Interviewer: The target is an anti-sigma factor antagonist from Bacteroidota, or possibly one domain of it: MTIQEHPQDTYITLVPHGELDANSSVHLDERIQALIEQGQVNIHIDGADIQYISSAGLGVFVSYLDEVAEQGGKFVLSSLRESVRDVFVILGLDQLDNLIIVERTEDVPAHF

The starting design is a nanobody, numbered sequentially along its chain: EVQLVESGGGLVQAGGSLRLSCVASGIDFSITAAAWYRQPPGNERDWVATILGDYEFSADSVKGRFTVSRDNAKNTLYLQMNSLEPEDTATYYCWDSEYQIWGQGTLVTVSS

How does it sit?

Designer: All structures and binding effects here are computed predictions, not laboratory measurements. The nanobody lies against a largely helical, hydrophobic surface. Its framework residues Tyr37, Trp47 and Trp102, with Thr50 of CDR2 and Trp95 of CDR3, gather around the target's Ile90 and Leu91. Its CDR2 residues Leu52, Tyr55 and Phe57 cover the target's Leu58, Val62, Ser63, Leu93 and Leu96. The backbone of its Ala33 and its Ser97 hydrogen-bond to the target's Ser55. This is our initial reference.

Interviewer: Would a design with p.Ala35Leu and p.Tyr55Arg outcompete it?

Designer: No, it is predicted to lose. In CDR1, Leu35 presses against the target's Ile90 and Leu91, which alanine only grazes. In CDR2, Arg55 keeps the target's Val62, gives up Ser63 and forms a salt bridge with Asp66. Crowding by leucine or the cost of tethering a flexible arginine might outweigh the new contacts.

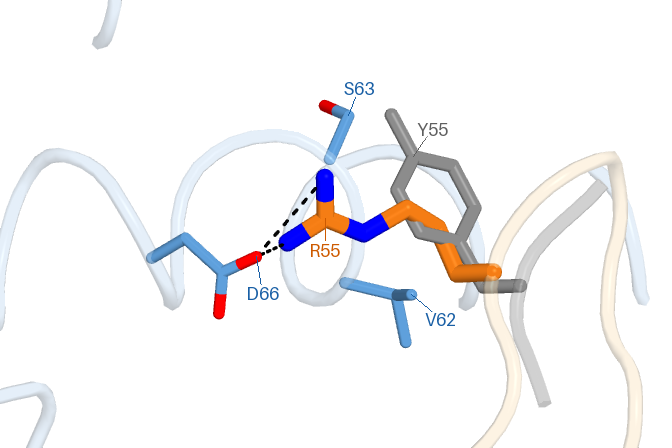
The p.Tyr55Arg replacement near the target's Val62, Ser63 and Asp66, with the old side chain gray, the new one orange and target residues blue. The close-ups each come from a single predicted structure, whose polar contacts are dashed; the text follows the consensus of the predictions, so the two can differ.

Interviewer: Do p.Tyr55Asn and p.Gln100Lys improve binding?

Designer: No, predicted binding is neither better nor worse. The smaller Asn55 still reaches the target's Val62, though not Ser63, which suggests that contact is dispensable. Position 100 in CDR3 only brushes the target's Val87 as either glutamine or lysine.

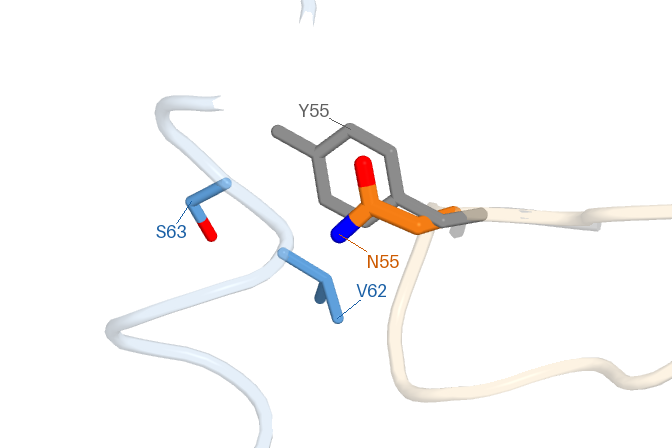
The p.Tyr55Asn replacement beside the target's Val62 and Ser63.

Interviewer: Is a design with p.Leu52Tyr and p.Ser97Gly going to bind worse?

Designer: Yes, worse in the prediction. Tyr52 extends beyond leucine's contact with the target's Leu58 to Ser55, Gly59 and Val62, and hydrogen-bonds to the backbone of Ala56 and Gly59. But Gly97 has no lasting contact, and the target's Ser55 loses its bonds to both position 97 and the binder's Ala33. Either the missing hydroxyl or the bulky ring could be responsible.

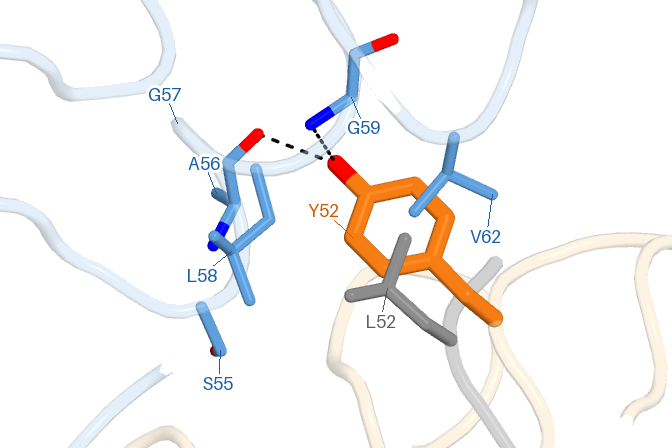
The p.Leu52Tyr replacement along the target's stretch from Ser55 to Val62.

Interviewer: Would p.Tyr55Trp outcompete the reference?

Designer: Plausibly not; the predictions look evenly matched. Tryptophan rests on the target's Val62 and lets go of Ser63. Its larger ring finds no additional partner here.

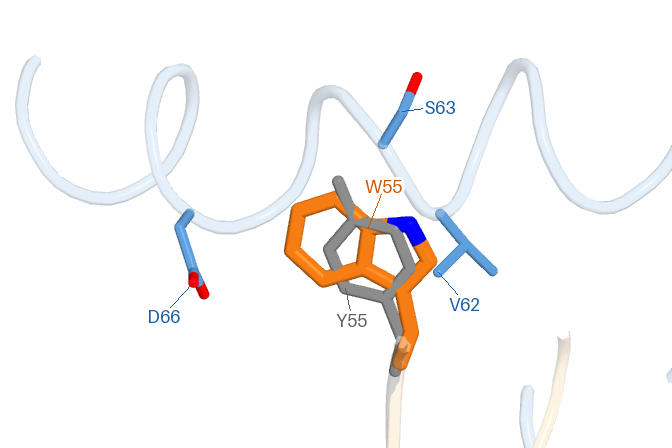
The p.Tyr55Trp replacement near the target's Val62, Ser63 and Asp66.

Interviewer: Do p.Ala33Val and p.Phe57Gln represent an improvement?

Designer: No, a large predicted regression, with no reliable placement of the nanobody from which to read new contacts. In the reference, Ala33 of CDR1 lies against the target's Leu91, and Phe57 covers its Val62, Leu93 and Leu96. A branched valine may crowd the first site, while polar glutamine seems ill suited to the greasy second one.

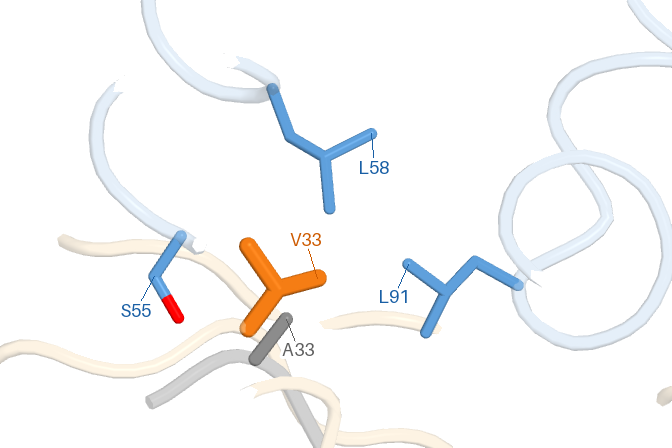
The p.Ala33Val replacement with the target's Ser55, Leu58 and Leu91.

Interviewer: Are p.Ala33Lys and p.Thr50Met going to weaken binding?

Designer: Yes, predicted binding is far worse, and the binding position is again uncertain. Both original residues touch the target's Leu91, and Thr50 also hydrogen-bonds to its backbone. Methionine has no hydroxyl for that bond, and lysine would bring a long, charged chain to a hydrophobic spot.

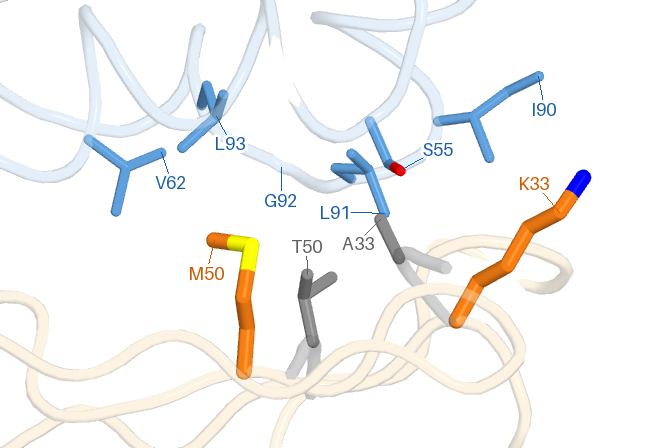
The p.Ala33Lys and p.Thr50Met replacements near the target's Ser55, Ile90, Leu91 and Leu93.

Interviewer: Would p.Ala33Ser win out over the reference?

Designer: Plausibly not; they come out level in the prediction. Serine retains alanine's backbone bond to the target's Ser55 and its contact with Leu91, and adds a side-chain bond to Ser55. It is apparently small enough to fit, but the new bond may only repay the cost of taking its hydroxyl out of water.

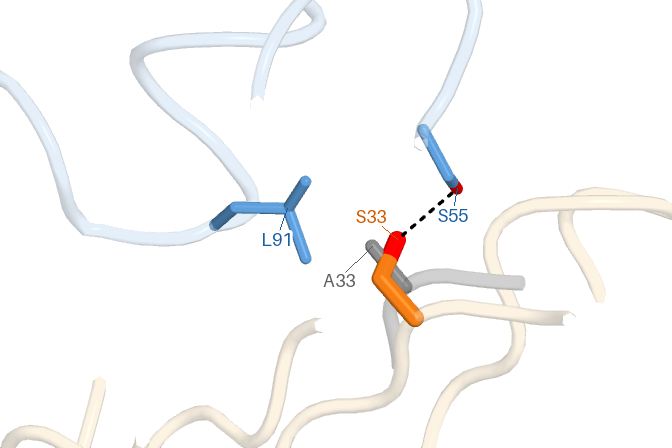
The p.Ala33Ser replacement with the target's Ser55 and Leu91.

Interviewer: Is the pair p.Ala33Leu and p.Thr50Gln an improvement?

Designer: No, a steep predicted regression, without a trustworthy model of the complex. Two compact residues against the target's Leu91 both become longer. Glutamine can donate a hydrogen bond, but probably not from where threonine does. Neither replacement can be singled out.

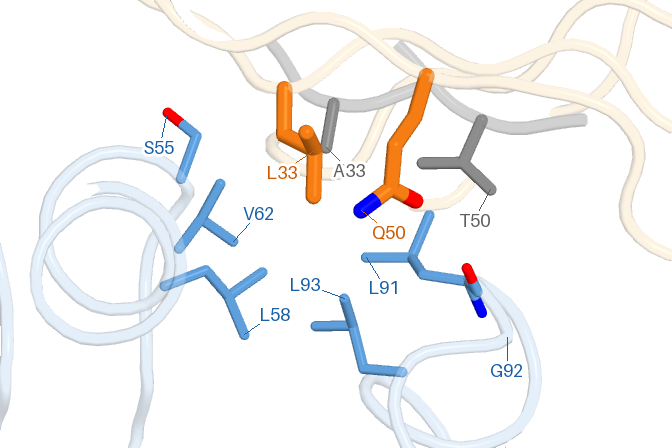
The p.Ala33Leu and p.Thr50Gln replacements near the target's Ser55, Leu58, Leu91 and Leu93.

Interviewer: Is p.Tyr55Met going to bind worse?

Designer: No, it is expected to bind about equally. Methionine covers the target's Val62 and Ser63 as tyrosine does, and the binder's Leu52 picks up the target's Ser55. An aromatic ring seems unnecessary at this position.

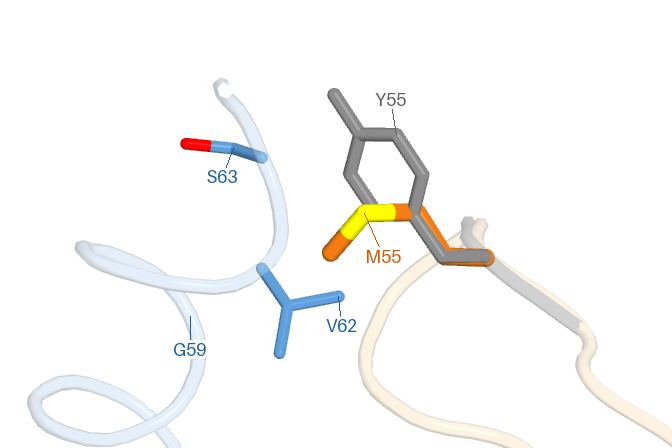
The p.Tyr55Met replacement near the target's Gly59, Val62 and Ser63.

Interviewer: Would p.Ala33Leu with p.Phe57Val outcompete the reference?

Designer: No, it is predicted to lose heavily. Leu33 keeps the backbone bond to the target's Ser55 and lies against Ser55, Leu58 and Leu91. Val57, however, reaches only the target's Leu96, abandoning Val62 and Leu93, and the binder's Tyr55 slips off the target's Ser63. Uncovering that hydrophobic patch is a likely cost, though Leu33 may also strain the fit.

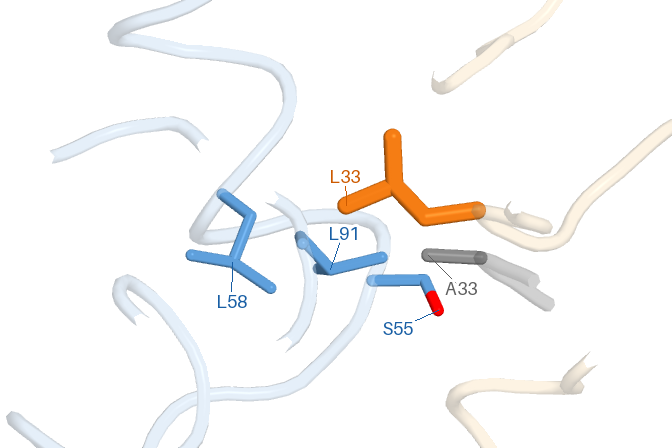
The p.Ala33Leu replacement with the target's Ser55, Leu58 and Leu91.

Interviewer: Do p.Gly53Leu and p.Ser97His improve binding?

Designer: Yes, a predicted improvement, and this design becomes the reference. His97 preserves serine's bond to the target's Ser55, adds one to the backbone of its Ile53, and rests against Ser54 and Val87. An imidazole ring suits a site offering both polar partners and surface to cover. In CDR2, Leu53 just skims the target's Gly59, where the binder's glycine has no stable contact. The contacts point toward histidine, but the gain belongs to the pair.

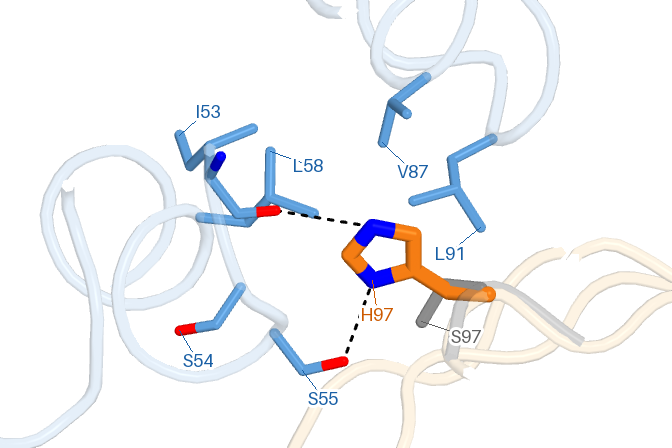
The p.Ser97His replacement among the target's Ile53, Ser54, Ser55 and Val87.

Interviewer: On this new reference, is p.Tyr55Phe going to bind worse?

Designer: No, about equally, by prediction. Phenylalanine keeps the contacts with the target's Val62 and Ser63, so tyrosine's hydroxyl appears to add little.

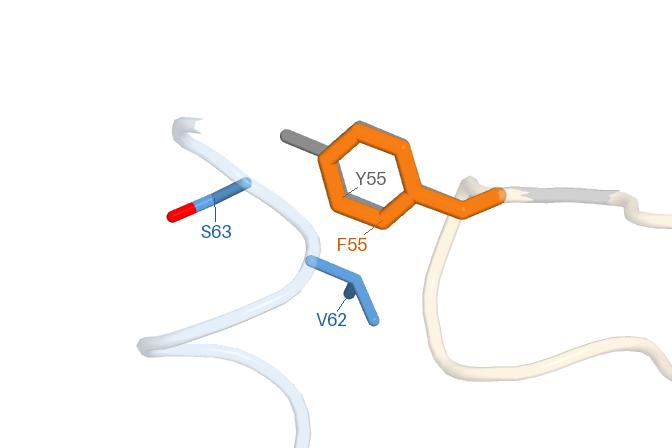
The p.Tyr55Phe replacement beside the target's Val62 and Ser63.

Interviewer: Would p.Ile31Leu with p.Thr50Asp outcompete the reference?

Designer: No, it is expected to lose by a wide margin. Position 31 in CDR1 hardly meets the target's Ser55 before or after. Asp50 still touches the target's Leu91 but loses the bond to its backbone. That makes aspartate the likelier cause, since a charged carboxylate cannot donate to a backbone carbonyl and is costly to bury.

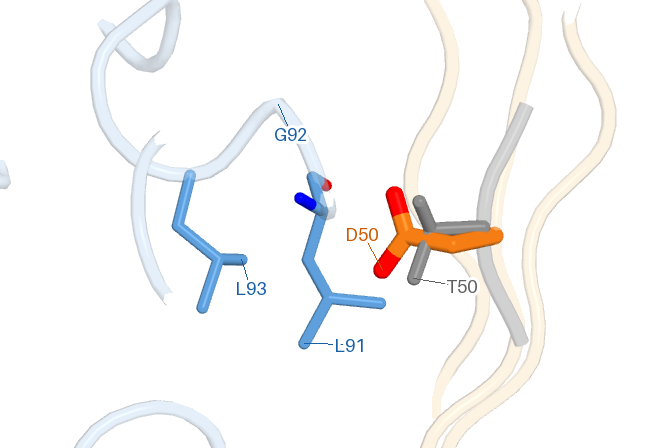
The p.Thr50Asp replacement near the target's Leu91, Gly92 and Leu93.

Interviewer: Are p.Leu52Glu and p.Tyr55Gln an improvement?

Designer: No, a major predicted regression. Glu52 touches the target's Leu58 and Val62, as leucine does in this reference, and bonds to the backbone of Gly59. Gln55 keeps only the target's Val62, and the binder's His97 now touches the target's Ser55 without hydrogen-bonding to it. Since position 55 accepted asparagine, I suspect the charge that Glu52 places against hydrophobic residues.

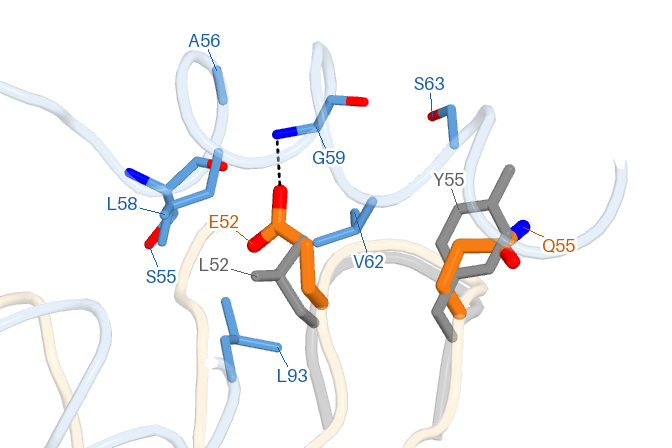
The p.Leu52Glu and p.Tyr55Gln replacements near the target's Leu58, Gly59, Val62 and Ser63.

Interviewer: Is a design with p.Thr32Asp and p.Leu53Asp going to bind worse?

Designer: No, the predictions are about equal, so the reference stays. Position 32 in CDR1 remains at the fringe of the target's Ser55, and position 53 shifts its faint contact from the target's Gly59 to Ser55. The binder's Tyr37 gains a bond to the backbone of the target's Val89. Meanwhile its Ala33 and His97 lose their bonds to the target's Ser55, and Ala33 leaves the target's Leu91. These changes may offset each other.

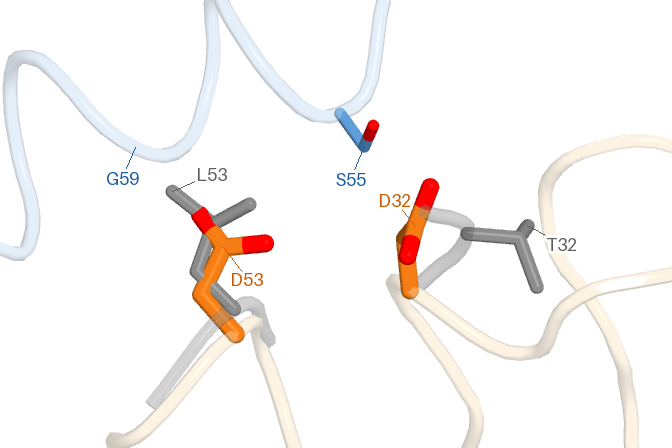
The p.Thr32Asp and p.Leu53Asp replacements near the target's Ser55 and Gly59.

Interviewer: Would p.Thr32Asp alone outcompete the reference?

Designer: Yes, plausibly it would; predicted binding improves, and it becomes the reference. Asp32, like threonine, only grazes the target's Ser55, so its own contacts don't explain the gain. The binder's Tyr37 bonds to the backbone of the target's Val89, and its Leu53 settles against the target's Ser55. Its Ala33 and His97 lose their bonds to that serine, and its Trp102 leaves the target's Ile90. The previous design differs only at position 53, so alongside Asp32, leucine is favored there over aspartate, perhaps because it packs better or avoids a second negative charge.

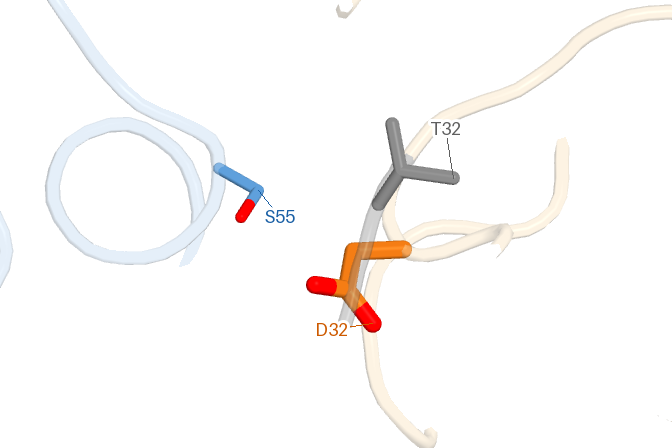
The p.Thr32Asp replacement near the target's Ser55.

Interviewer: Do p.Tyr55Trp and p.Phe57Ser improve on that?

Designer: No, a predicted regression. Ser57 scarcely reaches the target's Leu96, while Trp55 leaves the target's Ser63 and spreads over Val62, Leu65, Leu93 and Leu96, much of phenylalanine's former ground. The binder's Ala33 and Glu98 bond to the target's Ser55, but the new contacts of its Tyr37 and Leu53 disappear. Tryptophan alone was neutral on the starting design, so I infer that it only partly makes up for losing Phe57.

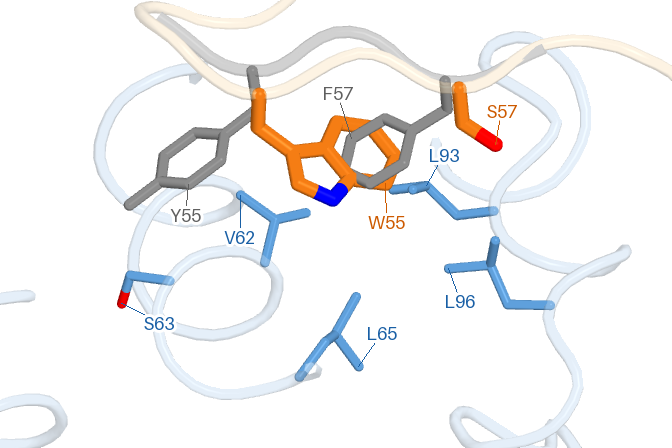
The p.Tyr55Trp and p.Phe57Ser replacements near the target's Val62, Leu65, Leu93 and Leu96.

Interviewer: Are p.Asp32Ser and p.Thr50Val going to weaken binding?

Designer: Yes, predicted binding is far worse. Ser32 stays peripheral to the target's Ser55. Valine has threonine's shape and still touches the target's Leu91, but lacks the hydroxyl for the backbone bond. The binder's Ala33 and Glu98 bond to the target's Ser55 and its Leu52 gains the target's Gly59, while its Tyr37, Leu53 and Phe57 lose the target's Val89, Ser55 and Val62, respectively. The missing hydroxyl probably matters, though giving up Asp32 may contribute.

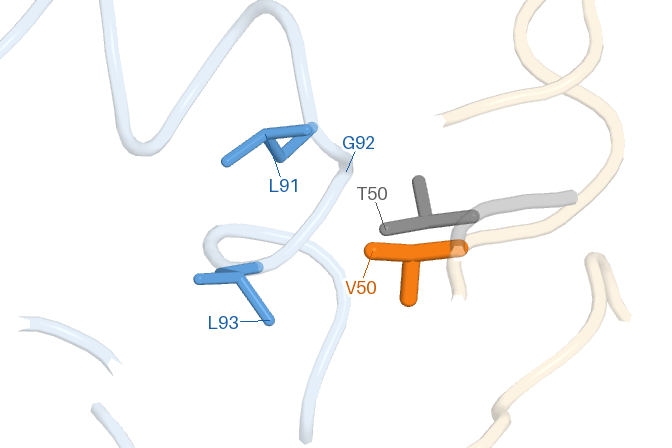
The p.Thr50Val replacement near the target's Leu91, Gly92 and Leu93.

Interviewer: Which design is best overall?

Designer: The one carrying p.Thr32Asp, p.Gly53Leu and p.Ser97His. It has a confidently modelled interface and is predicted to bind far better than the start: EVQLVESGGGLVQAGGSLRLSCVASGIDFSIDAAAWYRQPPGNERDWVATILLDYEFSADSVKGRFTVSRDNAKNTLYLQMNSLEPEDTATYYCWDHEYQIWGQGTLVTVSS

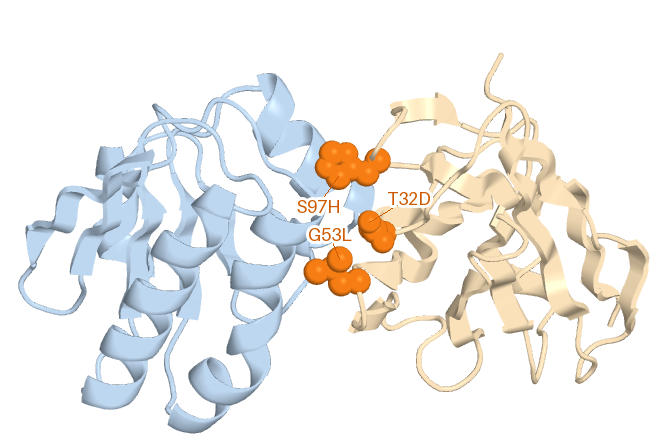
The final complex, with the target pale blue, the binder pale orange and the side chains that differ from the start as orange spheres.

Interviewer: What does this target want from a binder?

Designer: The predictions favor hydrophobic cover with well-placed backbone hydrogen bonds. Around the target's Ile90 and Leu91, that means the binder's aromatic Tyr37, Trp47 and Trp95, plus the small hydroxyl-bearing Thr50. Over the target's Leu58, Val62, Leu93 and Leu96, it means the binder's aliphatic Leu52 and aromatic Phe57. They also favor His97, which reaches the target's Ile53 backbone and Val87, together with Leu53 and Asp32 at the edge. Binder position 55 accepts varied uncharged side chains.

They disfavor designs that enlarge binder position 33 beyond serine, replace Thr50, take the ring from 57 or put a charge at 52, although each of those changes came with a second replacement. Extra contacts alone are a poor guide, since several designs gain some and are still predicted to bind worse.